A histidine stood in the middle of the target site, on a helix with charged side chains toward one end and a valine and a tyrosine toward the other. The target was a HEPN domain-containing protein from a Candidatus Woesearchaeota archaeon, and the binder was a 79-residue minibinder. All structures here were computed rather than measured, so every effect on binding is a prediction.

Target sequence: MNEAVNEYLMKAKQEMKRVDHIYWVSLKYTRTVDVIRNAIERMLNVLFFAVDCFLAYAMKQGKIENIPATPIQKAELAKRILSEADKSELADGIDFYLFLRKLLKAPFSREDEYRKTVRMIVDLEGKYVSVDLEELANYYAKVKAFLSAIEDIVKCEEVL

Starting binder sequence: GREEARAILREILLDHYRFLLKYDDNDPPSAVEDYLEPAGSAIKRYLSPEEAERFRSEGAGMSISEFKRYLKEYIERLQ

Co-folded model of the target and the binder:
């Protein structure tokens, strides 16, 4: 296994343990927008390292010669490679990563804290997104699926 | 009463502890910070703000191994 590929996969999985703890335990006892945001922040870290893992693998496969410096450039390169390999669902996962980055930076408000109906209301350039527990569960599932798929690609040495 | 509050707190801290056990020395030590706020908030609710501040202060800067032992012993003292 390429040392860089393995290192990034390990870092993504370490962040996934933190996501799991926040999602399954912290949120159970503390239903606040701060906890929702902490979960999303950790989810972003999982996806960040998963992208680095994938790009290191793509370089090992000879698909790219250089990895760009910025997270946005890395994400766009990863999406292109995934699309060209007919992995459109994983390519859509890159759009989800970019969406979460925007979501966390945008102005937001808090509703129904300490209740099952807790939600973060995010102002994405005039369009409002509501992140409640159901929506956060959808994010969790997408992050977990993306990491699992990247792990499968690199461990099974899939040809890109 | 006091005994019921301690029992509830112990259950909450055990839930946190079960997930903490999944970490090892390869994980970033900063992961301990994920536990200080939520466990401290539970301690504040069921014991006192003073005890919660002590918990956060004592746990700050601990390694994962140190914090595992600290939290386990904290839970045992609630019995």
């Amino acid at each position: 296994m390429n040392e860089a590929v393995n290192e990034y996969l390990m870092k993504a999985k370490q962040e996934m343990k933190r996501v799991d703890h926040i999602y399954w335990v912290s949120l159970k006892y503390t239903r606040t927008v701060d906890v929702i945001r902490n979960a999303i922040e950790r989810m972003l870290n999982v996806l960040f390292f998963a992208v680095d893992c994938f790009l290191a693998y793509a370089m090992k496969q000879g698909k790219i010669e250089n990895i760009p410096a910025t997270p946005i450039q890395k994400a766009e390169l990863a999406k292109r490679i995934l699309s060209e390999a007919d992995k459109s669902e994983l390519a859509d996962g890159i759009d989800f990563y970019l969406f979460l980055r925007k979501l966390l930076k945008a102005p937001f408000s808090r509703e129904d804290e300490y209740r099952k109906t807790v939600r973060m209301i995010v102002d994405l350039e005039g369009k409002y997104v509501s992140v409640d527990l159901e929506e956060l569960a959808n994010y969790y599932a997408k992050v977990k699926a993306f990491l699992s798929a990247i792990e499968d690609i690199v461990k099974c040495e899939e040809v890109l | 009463g006091r005994e019921e509050a301690r029992a509830i707190l112990r259950e909450i801290l055990l839930d946190h502890y079960r997930f903490l056990l999944k970490y090892d020395d390869n994980d970033p030590p900063s992961a301990v910070e994920d536990y200080l706020e939520p466990a401290g908030s539970a301690i504040k609710r069921y014991l006192s703000p003073e005890e919660a501040e002590r918990f956060r202060s004592e746990g700050a800067g601990m390694s994962i191994s140190e914090f595992k032992r600290y939290l386990k012993e904290y839970i045992e003292r609630l019995q």

That histidine, the target's H21, met the binder's H16, F19 and Y35. Mutations are always in the binder, and each step was made on the best design so far and compared with it.

Step 1 combined D15E and F19E. D15 had formed a salt bridge with the target's K28 and a hydrogen bond with its Y29, while F19 had rested on target residues D20, H21, W24 and V25. After these mutations, the binder was predicted to bind far more loosely. No reliable bound structure emerged. A carboxylate may have suited the ring's largely nonpolar seat poorly, though the longer acid at 15 could also have contributed.

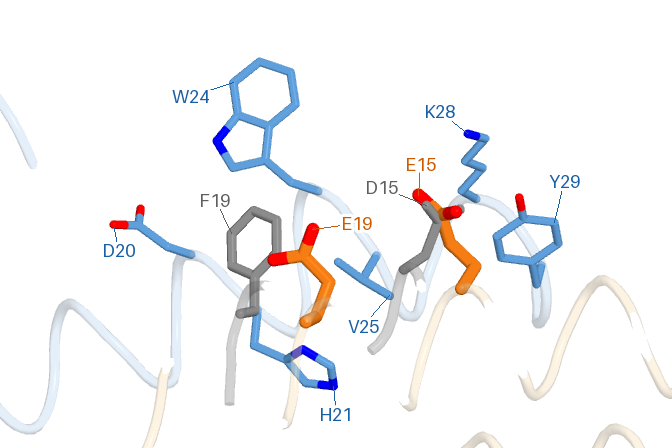
D15E and F19E near target D20, H21, W24, V25, K28 and Y29, with old side chains gray, new ones orange and target residues blue. Dashes in these pictures mark polar contacts in a single prediction; the description keeps to bonds found in a majority of the models.

Step 2 brought H16S, S30W and Y35S. H16 had hydrogen-bonded to the target's H21 and touched its V25, S30 had grazed its R18, and Y35 had leaned on its H21. For this variant, binding was expected to deteriorate sharply. The complex could not be modelled with confidence. Serines may have been too short to replace the rings around the target histidine.

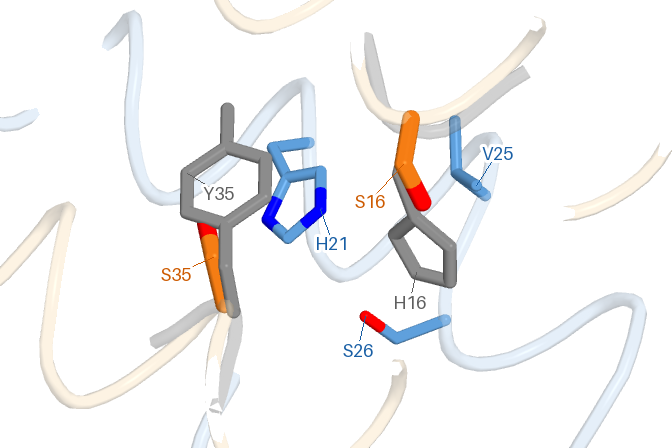
H16S and Y35S, laid onto the earlier design's pose, near target H21, V25 and S26.

Step 3 was F19H alone, changing the ring that lay on the target's D20, H21, W24 and V25. The mutation was predicted to impair binding. The histidine kept these contacts except W24. Elsewhere, hydrogen bonds to the target's R18 appeared, while backbone bonds to its K17 and Q14 vanished. A smaller, more polar ring probably filled this seat less well.

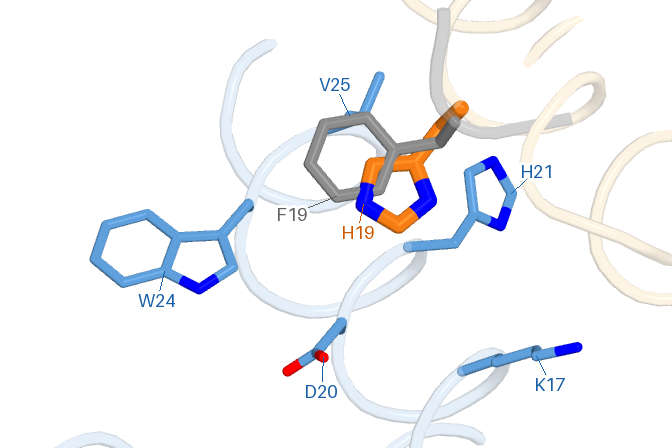
F19H among target K17, D20, H21, W24 and V25.

Step 4 joined N26K, D34F and Y35F. N26 had made a backbone hydrogen bond with the target's Q14, the binder's D34 a salt bridge with R18, and Y35 a contact with H21. Predicted binding deteriorated greatly. F35 still met H21, but K26 only brushed Q14, and F34 lay against R18 with no charge to offer. The binder's Y23 and A31 also left that arginine. Losing the salt bridge was a plausible cause, though it was not isolated.

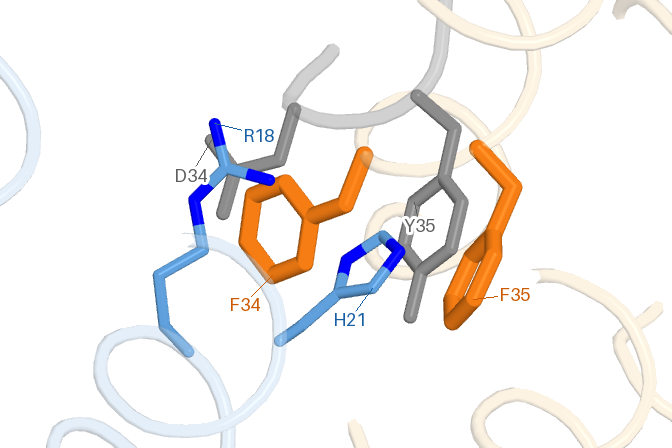
D34F and Y35F beside target R18 and H21.

Step 5 paired D27T with D34S, replacing the aspartates that bridged to the target's K17 and R18, respectively. Afterward, the binder was expected to bind much more loosely. Its placement on the target became uncertain. Small hydroxyl side chains can form hydrogen bonds, but they presumably could not replace negative charge opposite this basic patch.

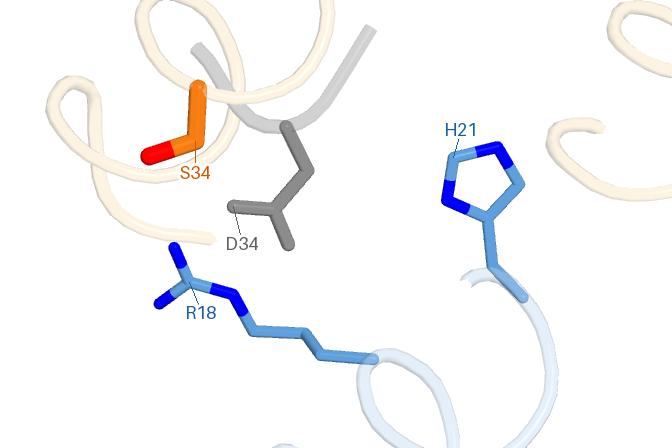
D34S, laid onto the earlier design's pose, near target R18 and H21.

Step 6 combined H16S and Y35H, both at positions touching the target's H21, with H16 also reaching its V25. For this variant, computed binding fell steeply. No dependable complex was obtained. Keeping a ring at 35 was not enough, which cast suspicion on the H16S shared with step 2 without clearing Y35H.

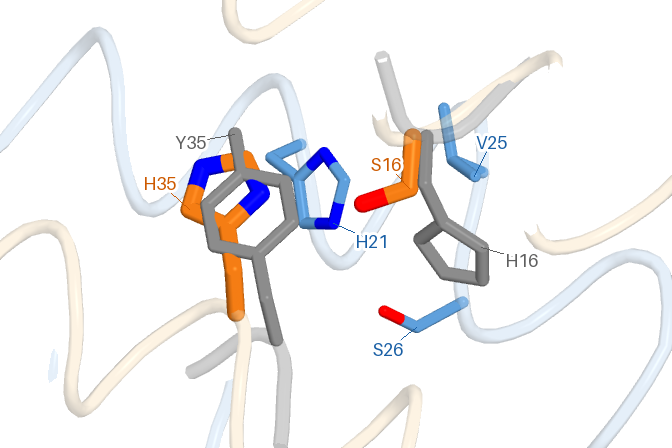
H16S and Y35H near target H21, V25 and S26.

Step 7 tried S30W by itself, where the serine had only skimmed the target's R18. The mutation had no appreciable predicted effect on binding. The tryptophan settled against R18, but the binder's Y23 and A31 lost their hold on it, and other contacts shifted. The large ring seemed to trade one contact for another, and it was not kept.

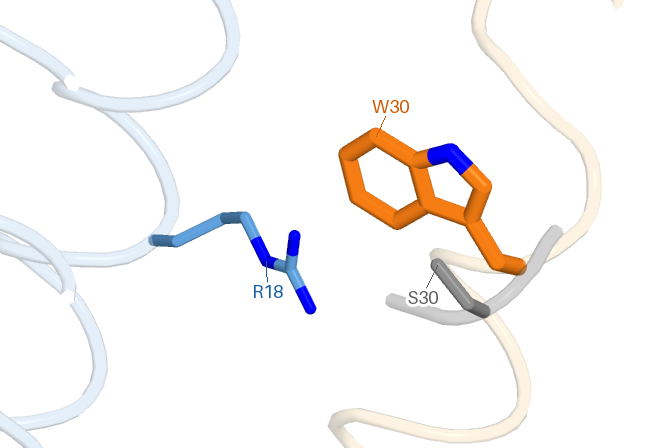
S30W beside target R18.

Step 8 introduced S41L and S57A, in the binder's second and third helices, where neither serine had touched the target consistently. Predicted binding improved, and this became the best design so far. Neither new residue made a steady contact, although the binder's Y23 gained a hydrogen bond to the backbone of the target's K17. Leucine and alanine favor helices more than serine does, so the benefit may have been indirect.

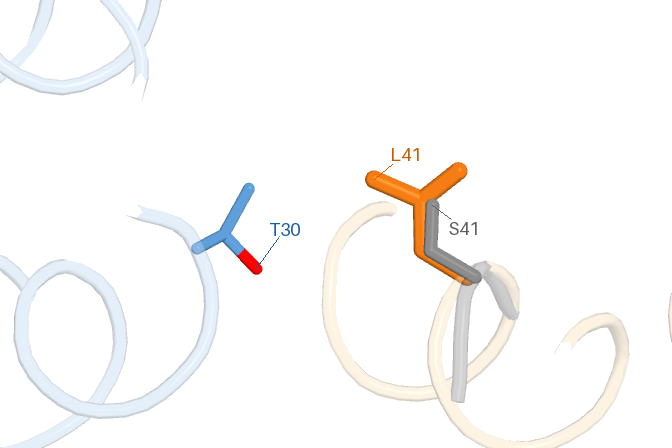
S41L near target T30.

Step 9 was Y35F, removing the hydroxyl from a ring that rested on the target's H21. After this mutation, the binder was predicted to bind about as before. The phenylalanine held the same contact, suggesting that the hydroxyl was dispensable. It also made Y35F an unlikely sole cause of the decline in step 4. The mutation was not carried forward at this point.

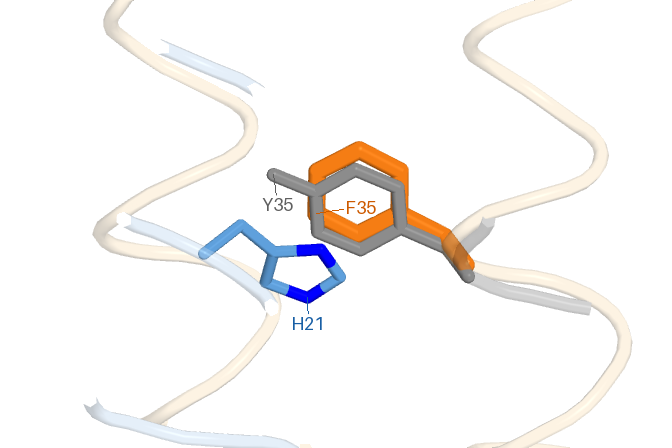
Y35F against target H21.

Step 10 coupled F19H with Y23N. F19 had covered the target's D20, H21, W24 and V25, while Y23 had lain on its K17 and R18 and bonded to the K17 backbone. For this pair, binding was expected to deteriorate severely. The model gave no trustworthy arrangement. The drop exceeded that seen earlier with F19H alone, hinting that a ring at 23 was useful against the long basic side chains.

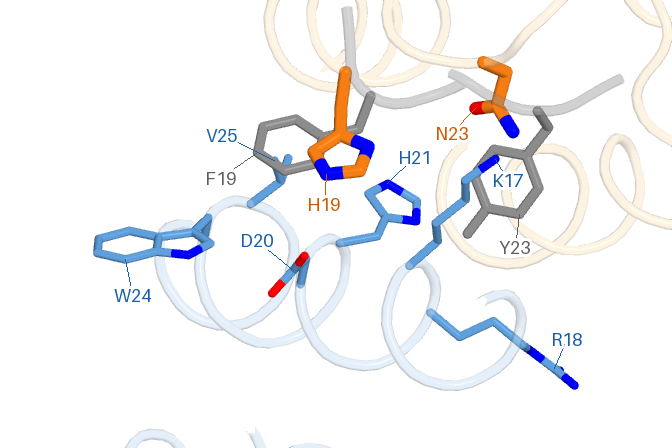
F19H and Y23N near target K17, R18, D20, H21, W24 and V25.

Step 11 made F19G and K22L. F19 had occupied its seat around the target's H21, and K22 had shared a backbone hydrogen bond with the target's K17. Together, the mutations were predicted to impair binding heavily. G19 scarcely reached H21, and L22 scarcely reached K17. Glycine probably left the seat empty, and may also have loosened the helix.

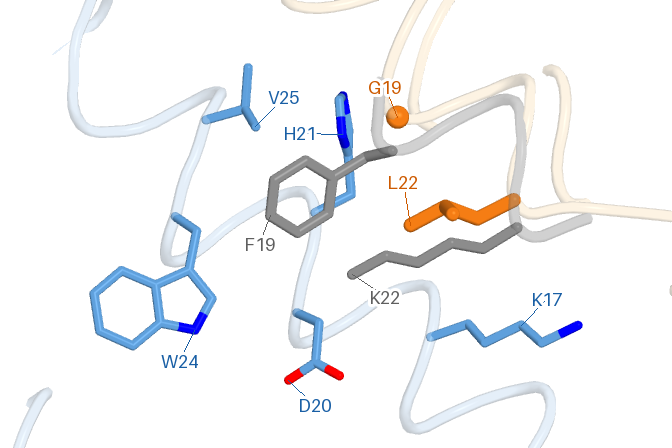
F19G and K22L near target K17, D20, H21, W24 and V25.

Step 12 combined N26H and Y35N, at the backbone bond to the target's Q14 and the ring on its H21. Predicted binding deteriorated markedly. H26 preserved the backbone bond and N35 even added a hydrogen bond to H21, but the binder's F19 left the target's W24 and Y23 lost its bond to K17. A new polar contact may have been poor payment for a broad ring.

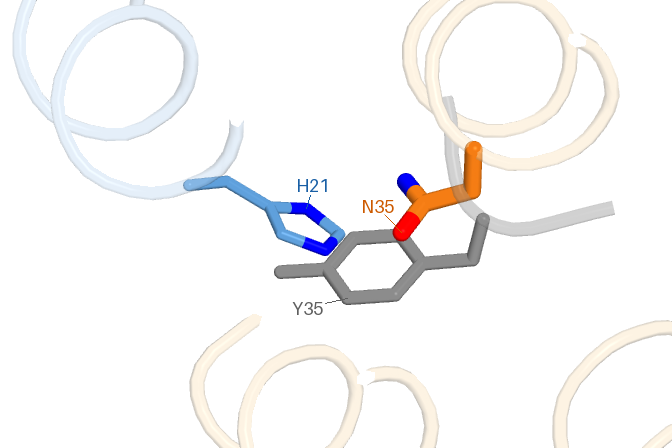
Y35N beside target H21.

Step 13 brought S30D, D34Y and Y35F. S30 had grazed the target's R18, the binder's D34 had paired with its charge, and Y35 had touched the target's H21. After these mutations, the binder was expected to bind far more weakly. F35 stayed on H21 and Y34 lay on R18, while D30 found no steady partner and the binder's Y23 slipped off R18. An acid at 30 apparently could not stand in for the one at 34.

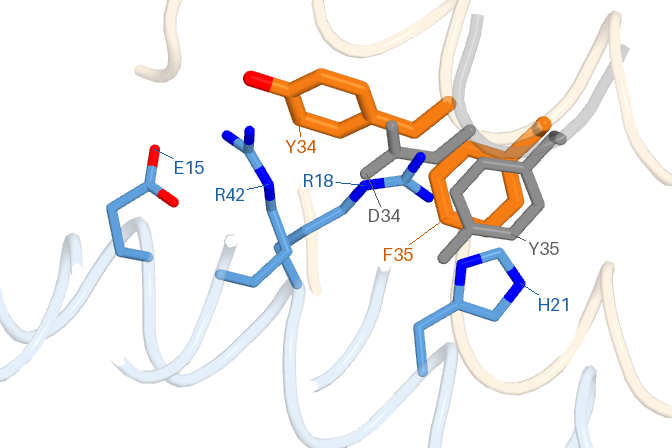
D34Y and Y35F near target E15, R18, H21 and R42.

Step 14 paired H16F with K22D. H16 had bonded to the target's H21 and touched its V25, and K22 had made the backbone bond with its K17. For this variant, modelled binding worsened greatly. No convincing bound structure remained. Phenylalanine, like serine earlier, may have failed to reproduce the histidine's hydrogen bond, though K22D could have shared the blame.

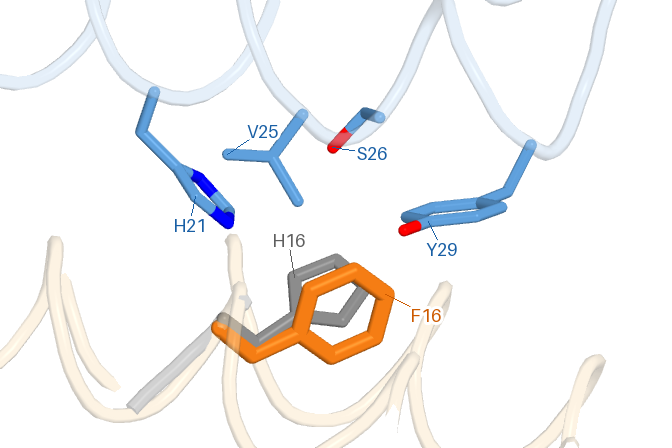
H16F, laid onto the earlier design's pose, near target H21, V25, S26 and Y29.

Step 15 joined N26D and Y35V, again altering the partners of the target's Q14 and H21. These mutations were predicted to impair binding substantially. D26 kept the backbone bond and V35 still touched H21, while the same contacts of the binder's F19 and Y23 disappeared as in step 12. Valine may have been too small, but the contacts did not fully explain so large a drop.

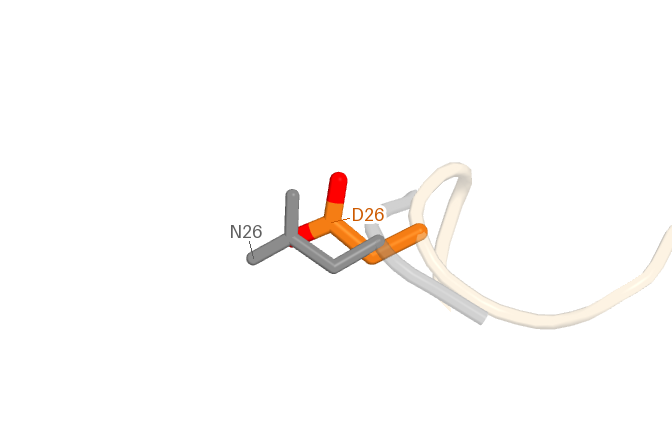
Close-up of N26D, with no target residue near enough to be drawn.

Step 16 was D15G alone, at the aspartate that engaged the target's K28 and Y29. Predicted binding deteriorated sharply. The glycine lost both partners and merely brushed the target's V25. This single mutation suggested that the aspartate was an anchor, although glycine's flexibility in a helix may have added to the cost.

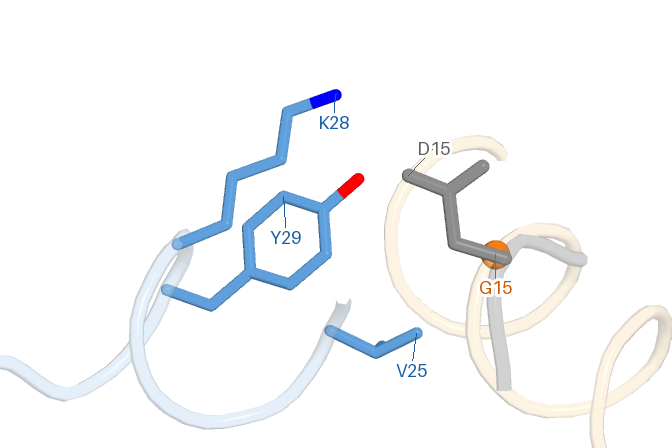
D15G near target V25, K28 and Y29.

Step 17 combined Y23F, Y35F and E37L. Y23 had lain on the target's K17 and R18 and bonded to the K17 backbone, Y35 had met its H21, and E37 had lacked a steady partner. After these mutations, the binder was predicted to bind tighter, and the variant became the best design so far. Both phenylalanines kept their packing, and L37 reached the target's own D34 and N38. That added surface may have helped, though no mutation could be credited alone. The bond from position 23 and the contact of F19 with the target's W24 both disappeared, so neither seemed essential.

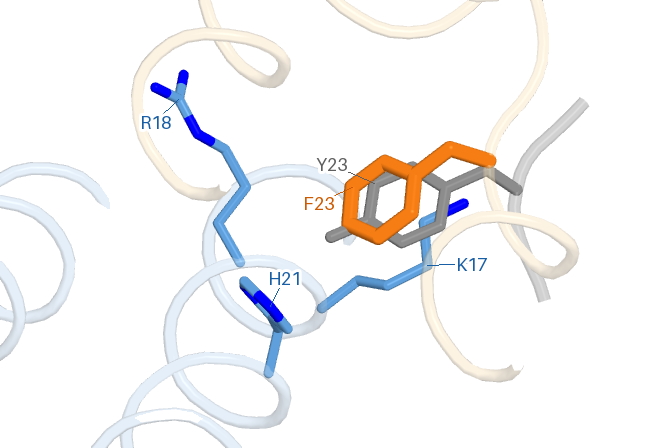
Y23F near target K17, R18 and H21.

Step 18 was P38A, changing a proline in the binder's second helix that rested on the target's S26. For this variant, binding was expected to improve, and the mutation was kept. Alanine held the same contact, while the binder's H16 gained packing on the target's H21 and the binder's D34 a hydrogen bond to the target's N38. Proline lacks the amide hydrogen that helices use, so alanine may have let this helix settle more regularly.

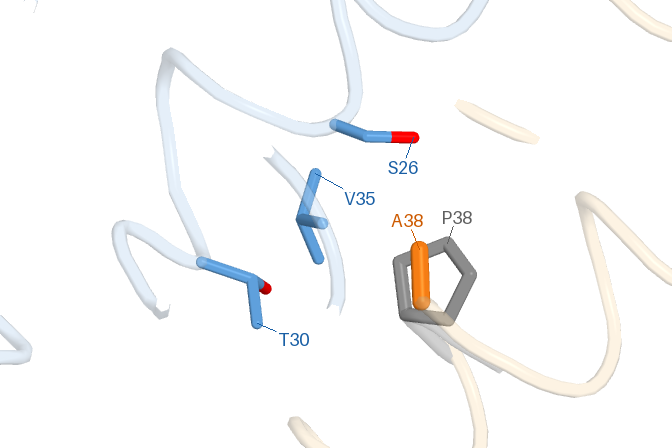
P38A near target S26, T30 and V35.

The best design overall came from step 18 and carried Y23F, Y35F, E37L, P38A, S41L and S57A. It was predicted to bind far better than the start, with a confidently modelled interface in which L41 now touched the target's T30 and R45 its Y114.

Final binder sequence: GREEARAILREILLDHYRFLLKFDDNDPPSAVEDFLLAAGLAIKRYLSPEEAERFRAEGAGMSISEFKRYLKEYIERLQ

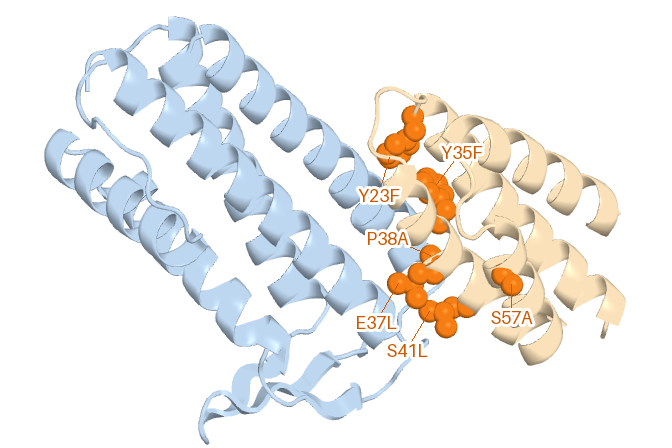
The final complex, with the target pale blue, the binder pale orange and side chains that differ from the start as orange spheres.

The predictions favored a binder that surrounded the target's H21 with rings: histidine at 16, phenylalanine at 19, and tyrosine or phenylalanine at 35. They favored aspartates on either side, at 15 for the target's K28 and Y29, at 27 for its K17 and at 34 for its R18, along with an aromatic ring at 23. Single mutations supported positions 15 and 19 most directly, while the case for 16, 27 and 34 rested on combinations.

Around that core, the predictions favored helix-friendly nonpolar residues, with leucine at 37 and 41 and alanine at 38 and 57, though only the change at 38 was tested alone. Extra bulk at 30 brought no predicted gain. The changes to avoid were small or polar replacements for the rings and the loss of acids facing the target's lysines and arginine, even where the substitute still touched the target.